# Side-chain swaps in a helical minibinder against HypC

The starting design was an 84-residue minibinder that laid three helices against the hydrogenase isoenzymes formation protein HypC from Pseudomonadota. Nothing was measured at the bench: the structures and outcomes here were all computed.

Target sequence: MLPHDHPATCRGGPTRIMCLAIPMQITRIDGDTARAASRGIERDIDLMLVQDQDIALGDFVIVHVGYALQRLDPEEALATWQLLDEMDEGALGHA

Starting binder: QIEIVIRIFERTKNNLEKKIKVVLAAKKGEGGEEKKKHKKLFKRFKSDEALKKLKSILKDLKDFLDFLKAFEKKKKKKKKKKNN

Predicted structure:
């Protein structure tokens, strides 16, 4: 089993939960839906769960199963990316 | 930092829990002011199938939070041994 086969393949198996930590950036907003991008992947996402958070173009969001779950400030998005990098390196046994 | 990320996901989990509670209360004819505030949310998620999806997302958030807290605890253990 390859838990890190492809960063954008978050559909099942043991790596499903780790996809929660990959922020996506809003590139277009169409009412209750948006286009979001991360690491070369673009997806349509549903904004219904974050309508109370004033989502704007360029914002980062946590996405899961096609829903935006939480708006992230740029600092929060950076911290999330840094944690992902640490986990990948720590999982290989390097310090 | 991991502390920042844990706080993010605790906030995310808590907000989703509140939204699920609003939908459930509105389904039972309760909620009053909260139902009015979240009319669009209830309309979207009132079906049993949609609620099941929300609960599945909540479970995944809880599992990820547990993973993050375990990861943080492991790092604190290693830091204590190294610091002394």
């Amino acid at each position: 089993m390859l838990p890190h086969d492809h960063p954008a393949t978050c559909r099942g198996g043991p790596t499903r939960i780790m996809c929660l930590a990959i922020p996506m950036q809003i590139t277009r907003i169409d009412g209750d839906t948006a286009r979001a991008a991360s690491r070369g992947i673009e997806r349509d996402i549903d904004l219904m769960l974050v309508q109370d958070q004033d989502i704007a173009l360029g914002d980062f969001v946590i996405v899961h199963v096609g829903y935006a779950l939480q708006r992230l400030d740029p600092e929060e998005a950076l911290a999330t990316w840094q944690l992902l990098d640490e986990m990948d390196e720590g999982a290989l046994g390097h310090a | 930092q991991i502390e920042i990320v844990i706080r993010i996901f605790e906030r995310t989990k808590n907000n989703l829990e509140k939204k699920i509670k609003v939908v459930l209360a509105a389904k039972k004819g309760e909620g009053g002011e909260e139902k009015k505030k979240h009319k669009k949310l209830f309309k979207r998620f009132k079906s049993d199938e949609a609620l099941k999806k929300l609960k599945s997302i909540l479970k995944d958030l809880k599992d990820f939070l547990d993973f993050l807290k375990a990861f943080e605890k492991k790092k604190k253990k290693k830091k204590k041994k190294k610091n002394n």

Binder helix 1 rested I2, I4 and V5 on the target helix around A79 and L83. Helix 2 covered target M48 and L49, with salt bridges alongside. Helix 3 ran from target Y67 and H64, past the M18 to A21 loop, to M87.

## F64Q

F64Q moved predicted binding upward. On helix 3, the phenylalanine had lain against target loop residues I17, M18, L20 and A21. Glutamine still touched target M18 and L20 and added hydrogen bonds to the backbone of C19 and A21. Loops often leave backbone groups available, which probably made an amide the better partner here. This mutant became the running best.

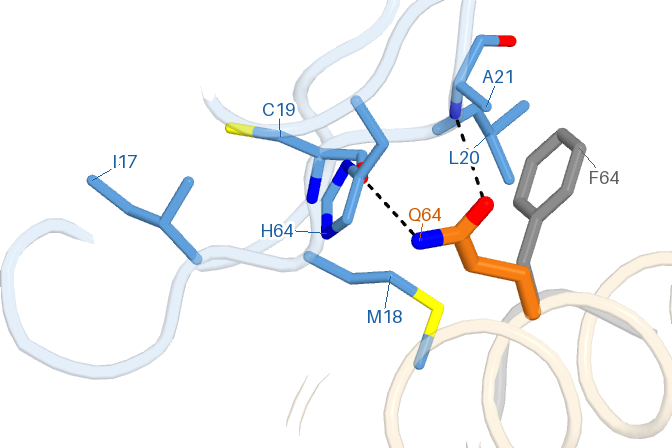
F64Q beside target residues I17 to A21 and H64, with the old side chain gray, the new one orange and the target's residues blue. The close-ups each come from a single predicted structure, whose polar contacts are dashed; the description keeps to bonds found in a majority of the models.

## K40R

Following K40R, the binder was expected to hold HypC about as tightly as the running best. Either side chain at this helix 2 position formed a salt bridge with target D32 and leaned on M48, so arginine seemed to offer nothing extra. K40 stayed.

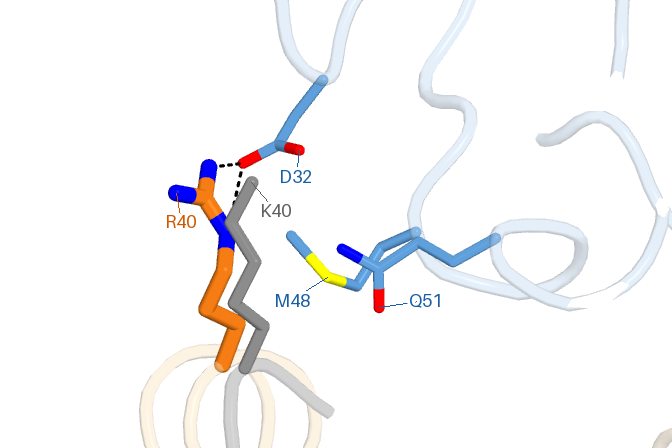
K40R with target D32, M48 and Q51.

## F9L and Q64R

In terms of predicted binding, F9L with Q64R was a step backward. On helix 1, F9 had reached target A21 and I62, whereas the smaller leucine found no lasting partner. R64 hydrogen-bonded to the target backbone at I17 but gave up the bonds to C19 and A21. Either loss could have been responsible, and neither swap was kept.

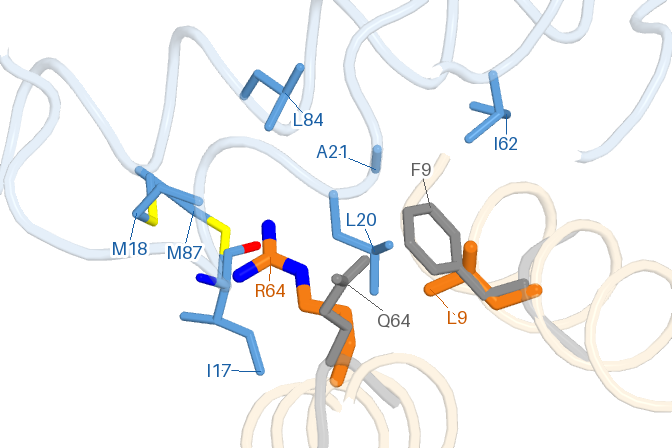
Q64R and F9L among target I17, M18, L20, A21 and I62.

## I4V, F45Y, I57H and F71M

The modelled interaction of the I4V, F45Y, I57H and F71M mutant lost strength against the running best. V4 only grazed target A79, M71 held target M87 but let go of L83, and Y45 kept its old partners. H57 gained a hydrogen bond to target H64 while losing L69. Thinner hydrophobic packing was a plausible cause, though no single swap could be blamed. The set was dropped.

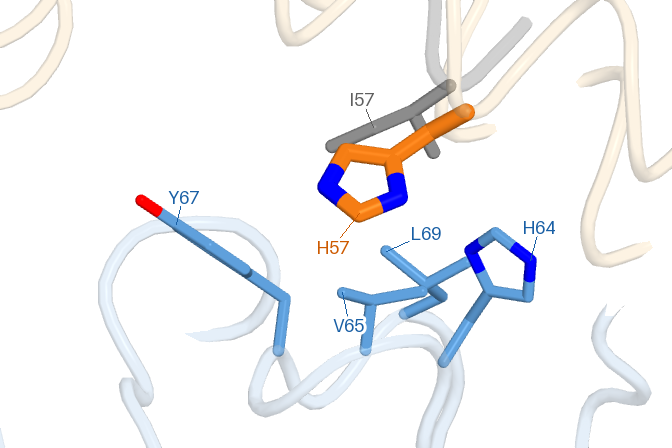
I57H with target H64, V65, Y67 and L69.

## R11L

R11L moved predicted binding in neither direction. On helix 1, arginine had made a salt bridge with target E76 and a hydrogen bond to the R71 backbone, while leucine kept only the contact with target Q70. Those polar links may have been worth little because water competes for the same groups. R11 remained.

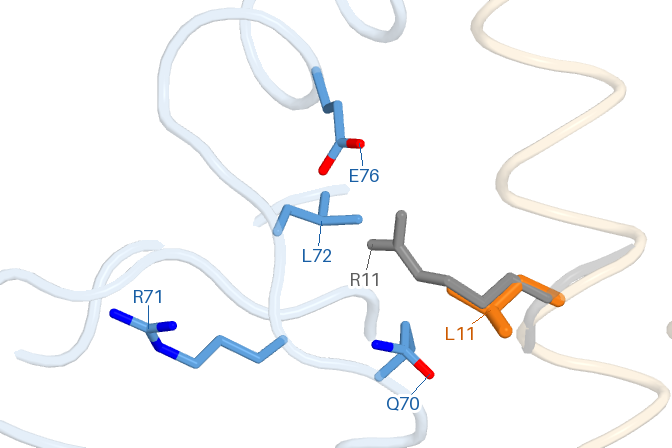
R11L near target Q70, R71, L72 and E76.

## L54H

After L54H, the binder was predicted to grip the target less tightly. This helix 3 position still touched target L49, but packing fell away elsewhere, including binder K19 on target L49 and binder F45 on target Y67. A flat, polar imidazole was probably a poor substitute for leucine in this greasy patch. L54 stayed.

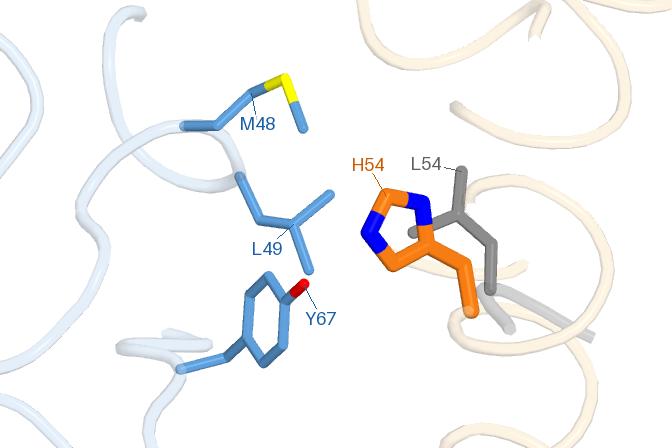
L54H with target M48, L49 and Y67.

## I2V, T12S, I57R and L68W

For computed binding, I2V, T12S, I57R and L68W together were a setback. On helix 1, V2 still met target L83, but serine, lacking threonine's methyl group, hardly reached target I62, L69 and Q70. On helix 3, R57 left target L69 and bonded to the backbone of H64 and V65, while W68 settled onto target L83, L84 and M87. The losses around target L69 may have outweighed any benefit from tryptophan. None was carried forward.

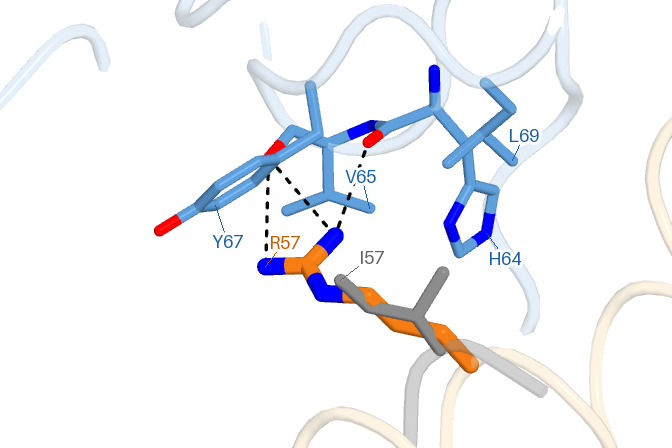
I57R beside target H64, V65, Y67 and L69.

## I4F and L68F

With I4F and L68F, the modelled interaction gained strength over the running best. I4 had touched only target A79, and F4 extended along the same helix to E75 and E76. L68 had fallen just short of target L83 and M87, whereas F68 sat against both and L84. Larger rings apparently filled spare room, although the gain could not be divided between them. Both joined the running best.

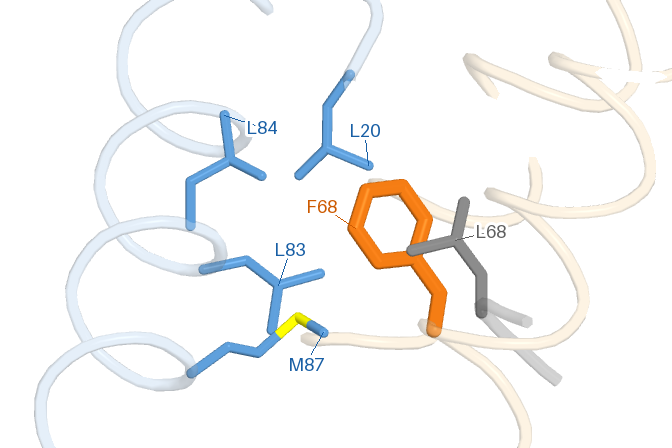
L68F with target L20, L83, L84 and M87.

## K27R, H38Y, F67M and N84Q

K27R, H38Y, F67M and N84Q sent predicted binding upward. On helix 2, H38 had lacked a steady partner, but the longer tyrosine hydrogen-bonded to target D52. On helix 3, F67 had touched only target M87, while flexible methionine also reached M18 and L20. Binder positions 27 and 84 stayed off the target, making Y38 and M67 the likelier contributors, though neither was tested alone. This mutant became the running best.

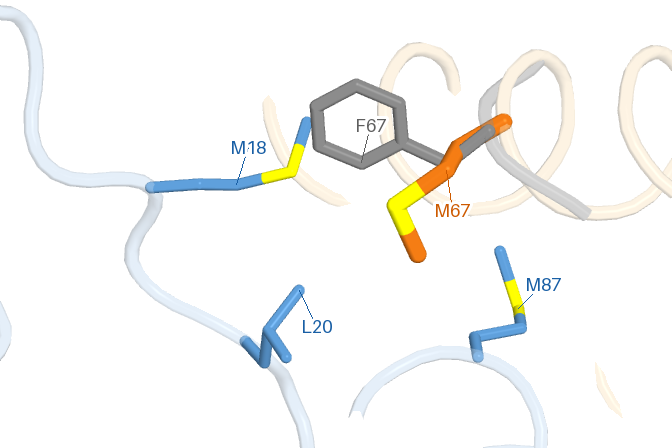
F67M among target M18, L20 and M87.

## F71Y and K78L

Following F71Y and K78L, both on helix 3, the binder was expected to bind about as tightly as the running best. Tyrosine preserved the ring's contacts with target L83, E86 and M87 and added a hydrogen bond to E86. Binder position 78 had no regular partner before or after. Neither swap was kept.

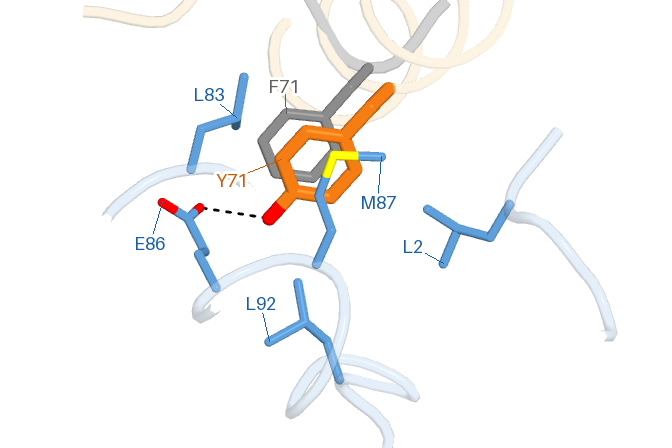
F71Y with target L2, L83, E86, M87 and L92.

## F4R, V5S, L41Y and R44I

In terms of predicted binding, F4R, V5S, L41Y and R44I were a large step backward. R4 lost the ring's contact with target E75, and S5 replaced valine's packing against target A79, T80 and L83 with hydrogen bonds to A79 and T80. On helix 2, Y41 largely came off target M48, and I44 could not keep the salt bridge to target D46. The new hydrogen bonds presumably fell well short of repaying these losses. The set was discarded.

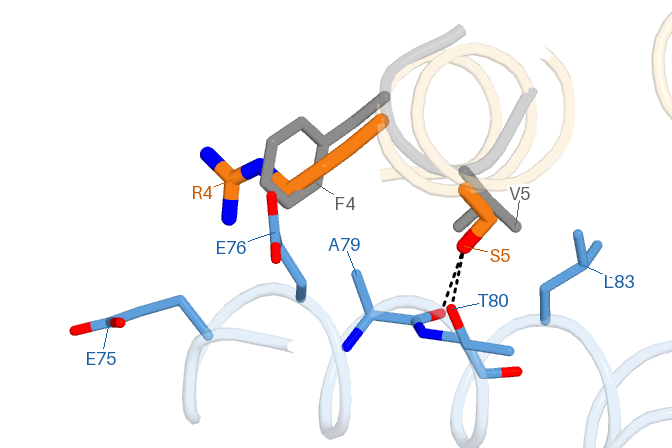
V5S and F4R against target E75, E76, A79, T80 and L83.

## F4I, L41I, R44G and Q64F

The computed interaction of the F4I, L41I, R44G and Q64F mutant was far weaker than that of the running best. I4 merely brushed the target helix, glycine removed the salt bridge to target D46, and F64 lost the hydrogen bond to the target's A21 backbone. I41 did add contact with target L49. Both large drops involved losing F4 and R44, which suggested that these mattered without isolating either. Nothing was kept.

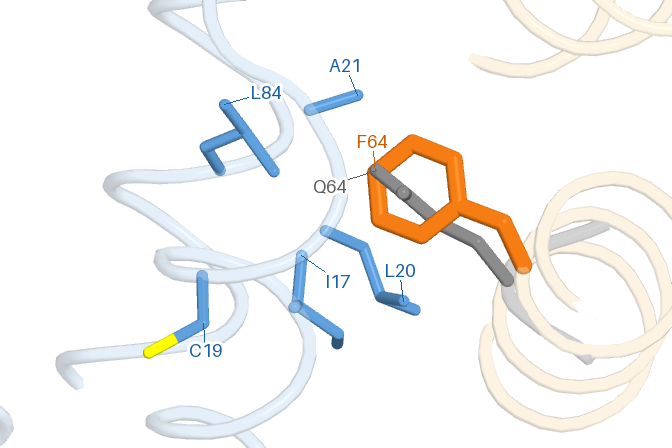
Q64F with target I17, C19, L20, A21 and L84.

## K36R and K55H

K36R with K55H produced no clear shift in predicted binding. These positions, on helices 2 and 3, made no sustained contact with HypC in either form, which fitted the flat result. Both lysines stayed.

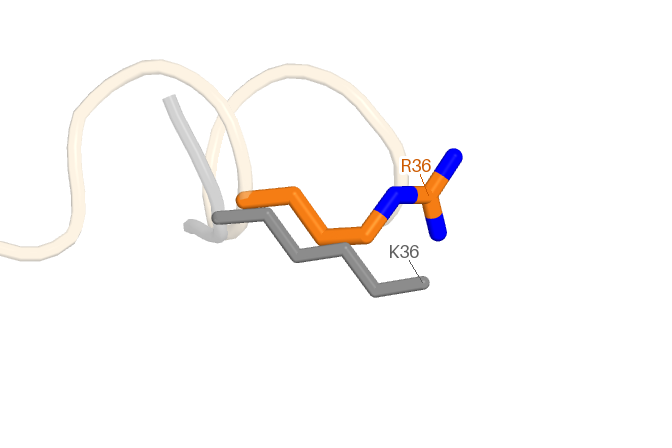
K36R, with no target residue close enough to be drawn.

## F71Y

With F71Y alone, the binder was predicted to hold on about as tightly as the running best. The ring again lay against target L83, E86 and M87, with its new hydroxyl bonded to E86. That bond may only have repaid the cost of stripping water from both partners. F71 remained.

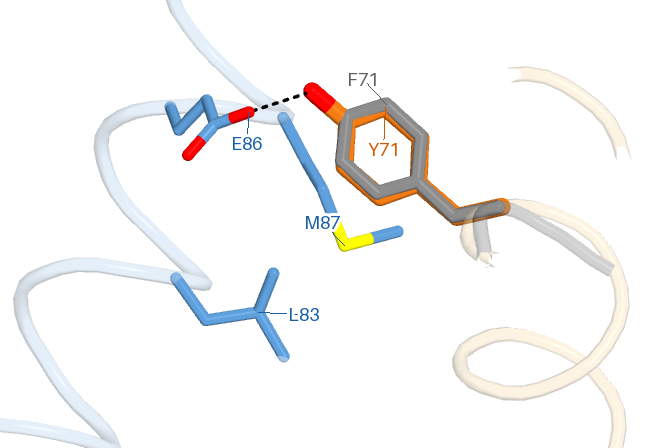
F71Y beside target L83, E86 and M87.

## I2V and K75L

For modelled binding, I2V with K75L was neither a gain nor a loss. Valine kept isoleucine's contact with target L83. Leucine, late in helix 3, gave up lysine's packing and salt bridge with target E86, hinting that this ion pair contributed little. The running best was unchanged.

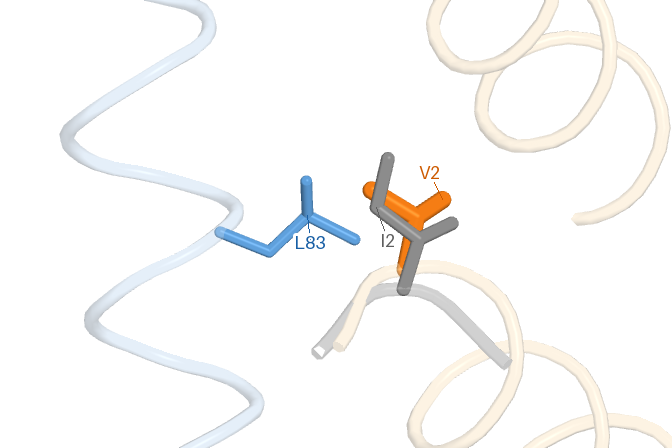
I2V next to target L83.

## I2V and F71Y

The I2V and F71Y mutant roughly kept the predicted strength of the running best. V2 still met target L83, and Y71 added its hydrogen bond to target E86 while preserving the ring's packing. The hydrophobic footprint seemed much the same, and neither swap was adopted.

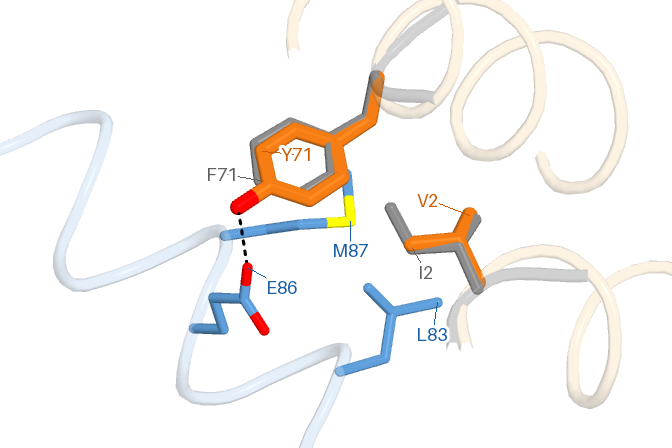
F71Y and I2V with target L83, E86 and M87.

## I2V

I2V by itself left predicted binding about level. Both side chains reached target L83 from the start of helix 1, so isoleucine's extra carbon appeared dispensable. I2 stayed in place.

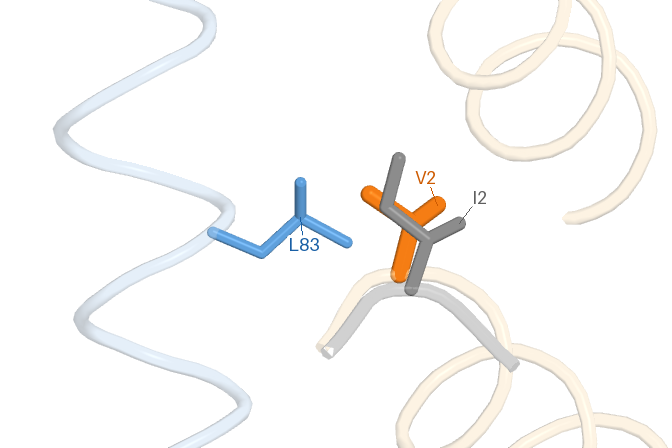
I2V and the neighbouring target L83.

## K21N and F71Y

Following K21N and F71Y, expected binding was about as tight as for the running best. Position 21 on helix 1 did not engage HypC as either residue, and tyrosine once more added a hydrogen bond to target E86 without evident benefit. Neither swap was retained.

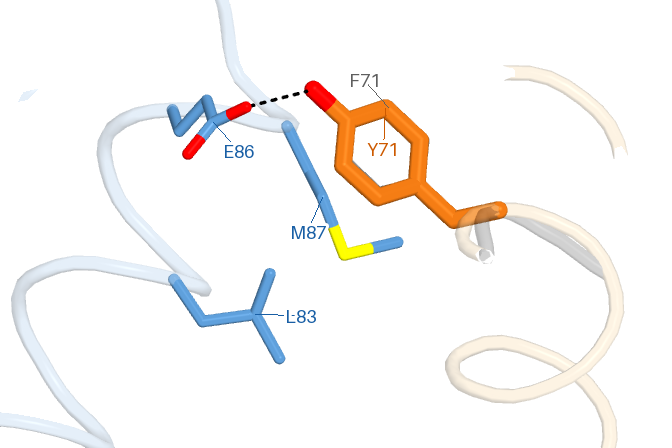
F71Y shown with target L83, E86 and M87.

## The design with I4F, K27R, H38Y, F64Q, F67M, L68F and N84Q

The overall best carried these seven swaps. It was predicted to bind far better than the starting design, and its interface was modelled with confidence.

Final binder: QIEFVIRIFERTKNNLEKKIKVVLAARKGEGGEEKKKYKKLFKRFKSDEALKKLKSILKDLKDQLDMFKAFEKKKKKKKKKKNQ

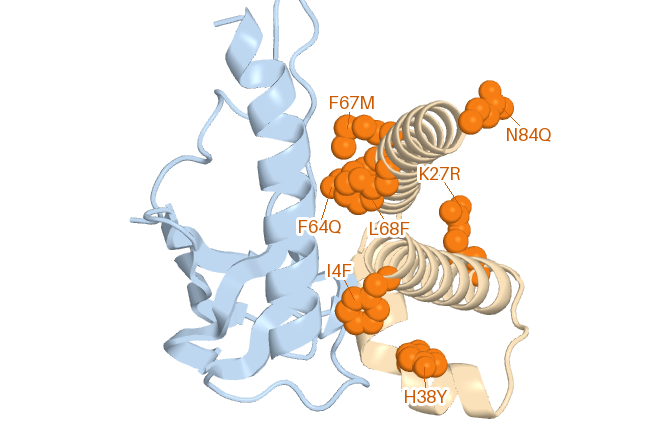
The whole final complex, with the target pale blue, the binder pale orange and the side chains that differ from the start as orange spheres.

## What HypC wanted from a binder

The predictions favored generous hydrophobic cover on the target helix from E75 to M87: aromatic rings at binder positions 4, 68 and 71, valine at 5, and methionine at 67 reaching across to target M18 and L20. They also favored keeping F9 and T12 over target I62, leucine at 54 on target L49, and isoleucine at 57 on target L69.

Among polar residues, the clearest preference was for glutamine at binder position 64, facing the target's loop backbone. The best model also paired Y38 with target D52 and R44 with target D46, although the evidence for both came from grouped swaps.

The predictions argued against histidine at binder position 54, and against combinations that shrank 9 or 12, made 5 or 57 polar, or removed both the ring at 4 and the charge at 44. They were largely indifferent to the swaps tried at 2, 11, 40 and 75, and to an extra hydrogen bond from 71 to target E86.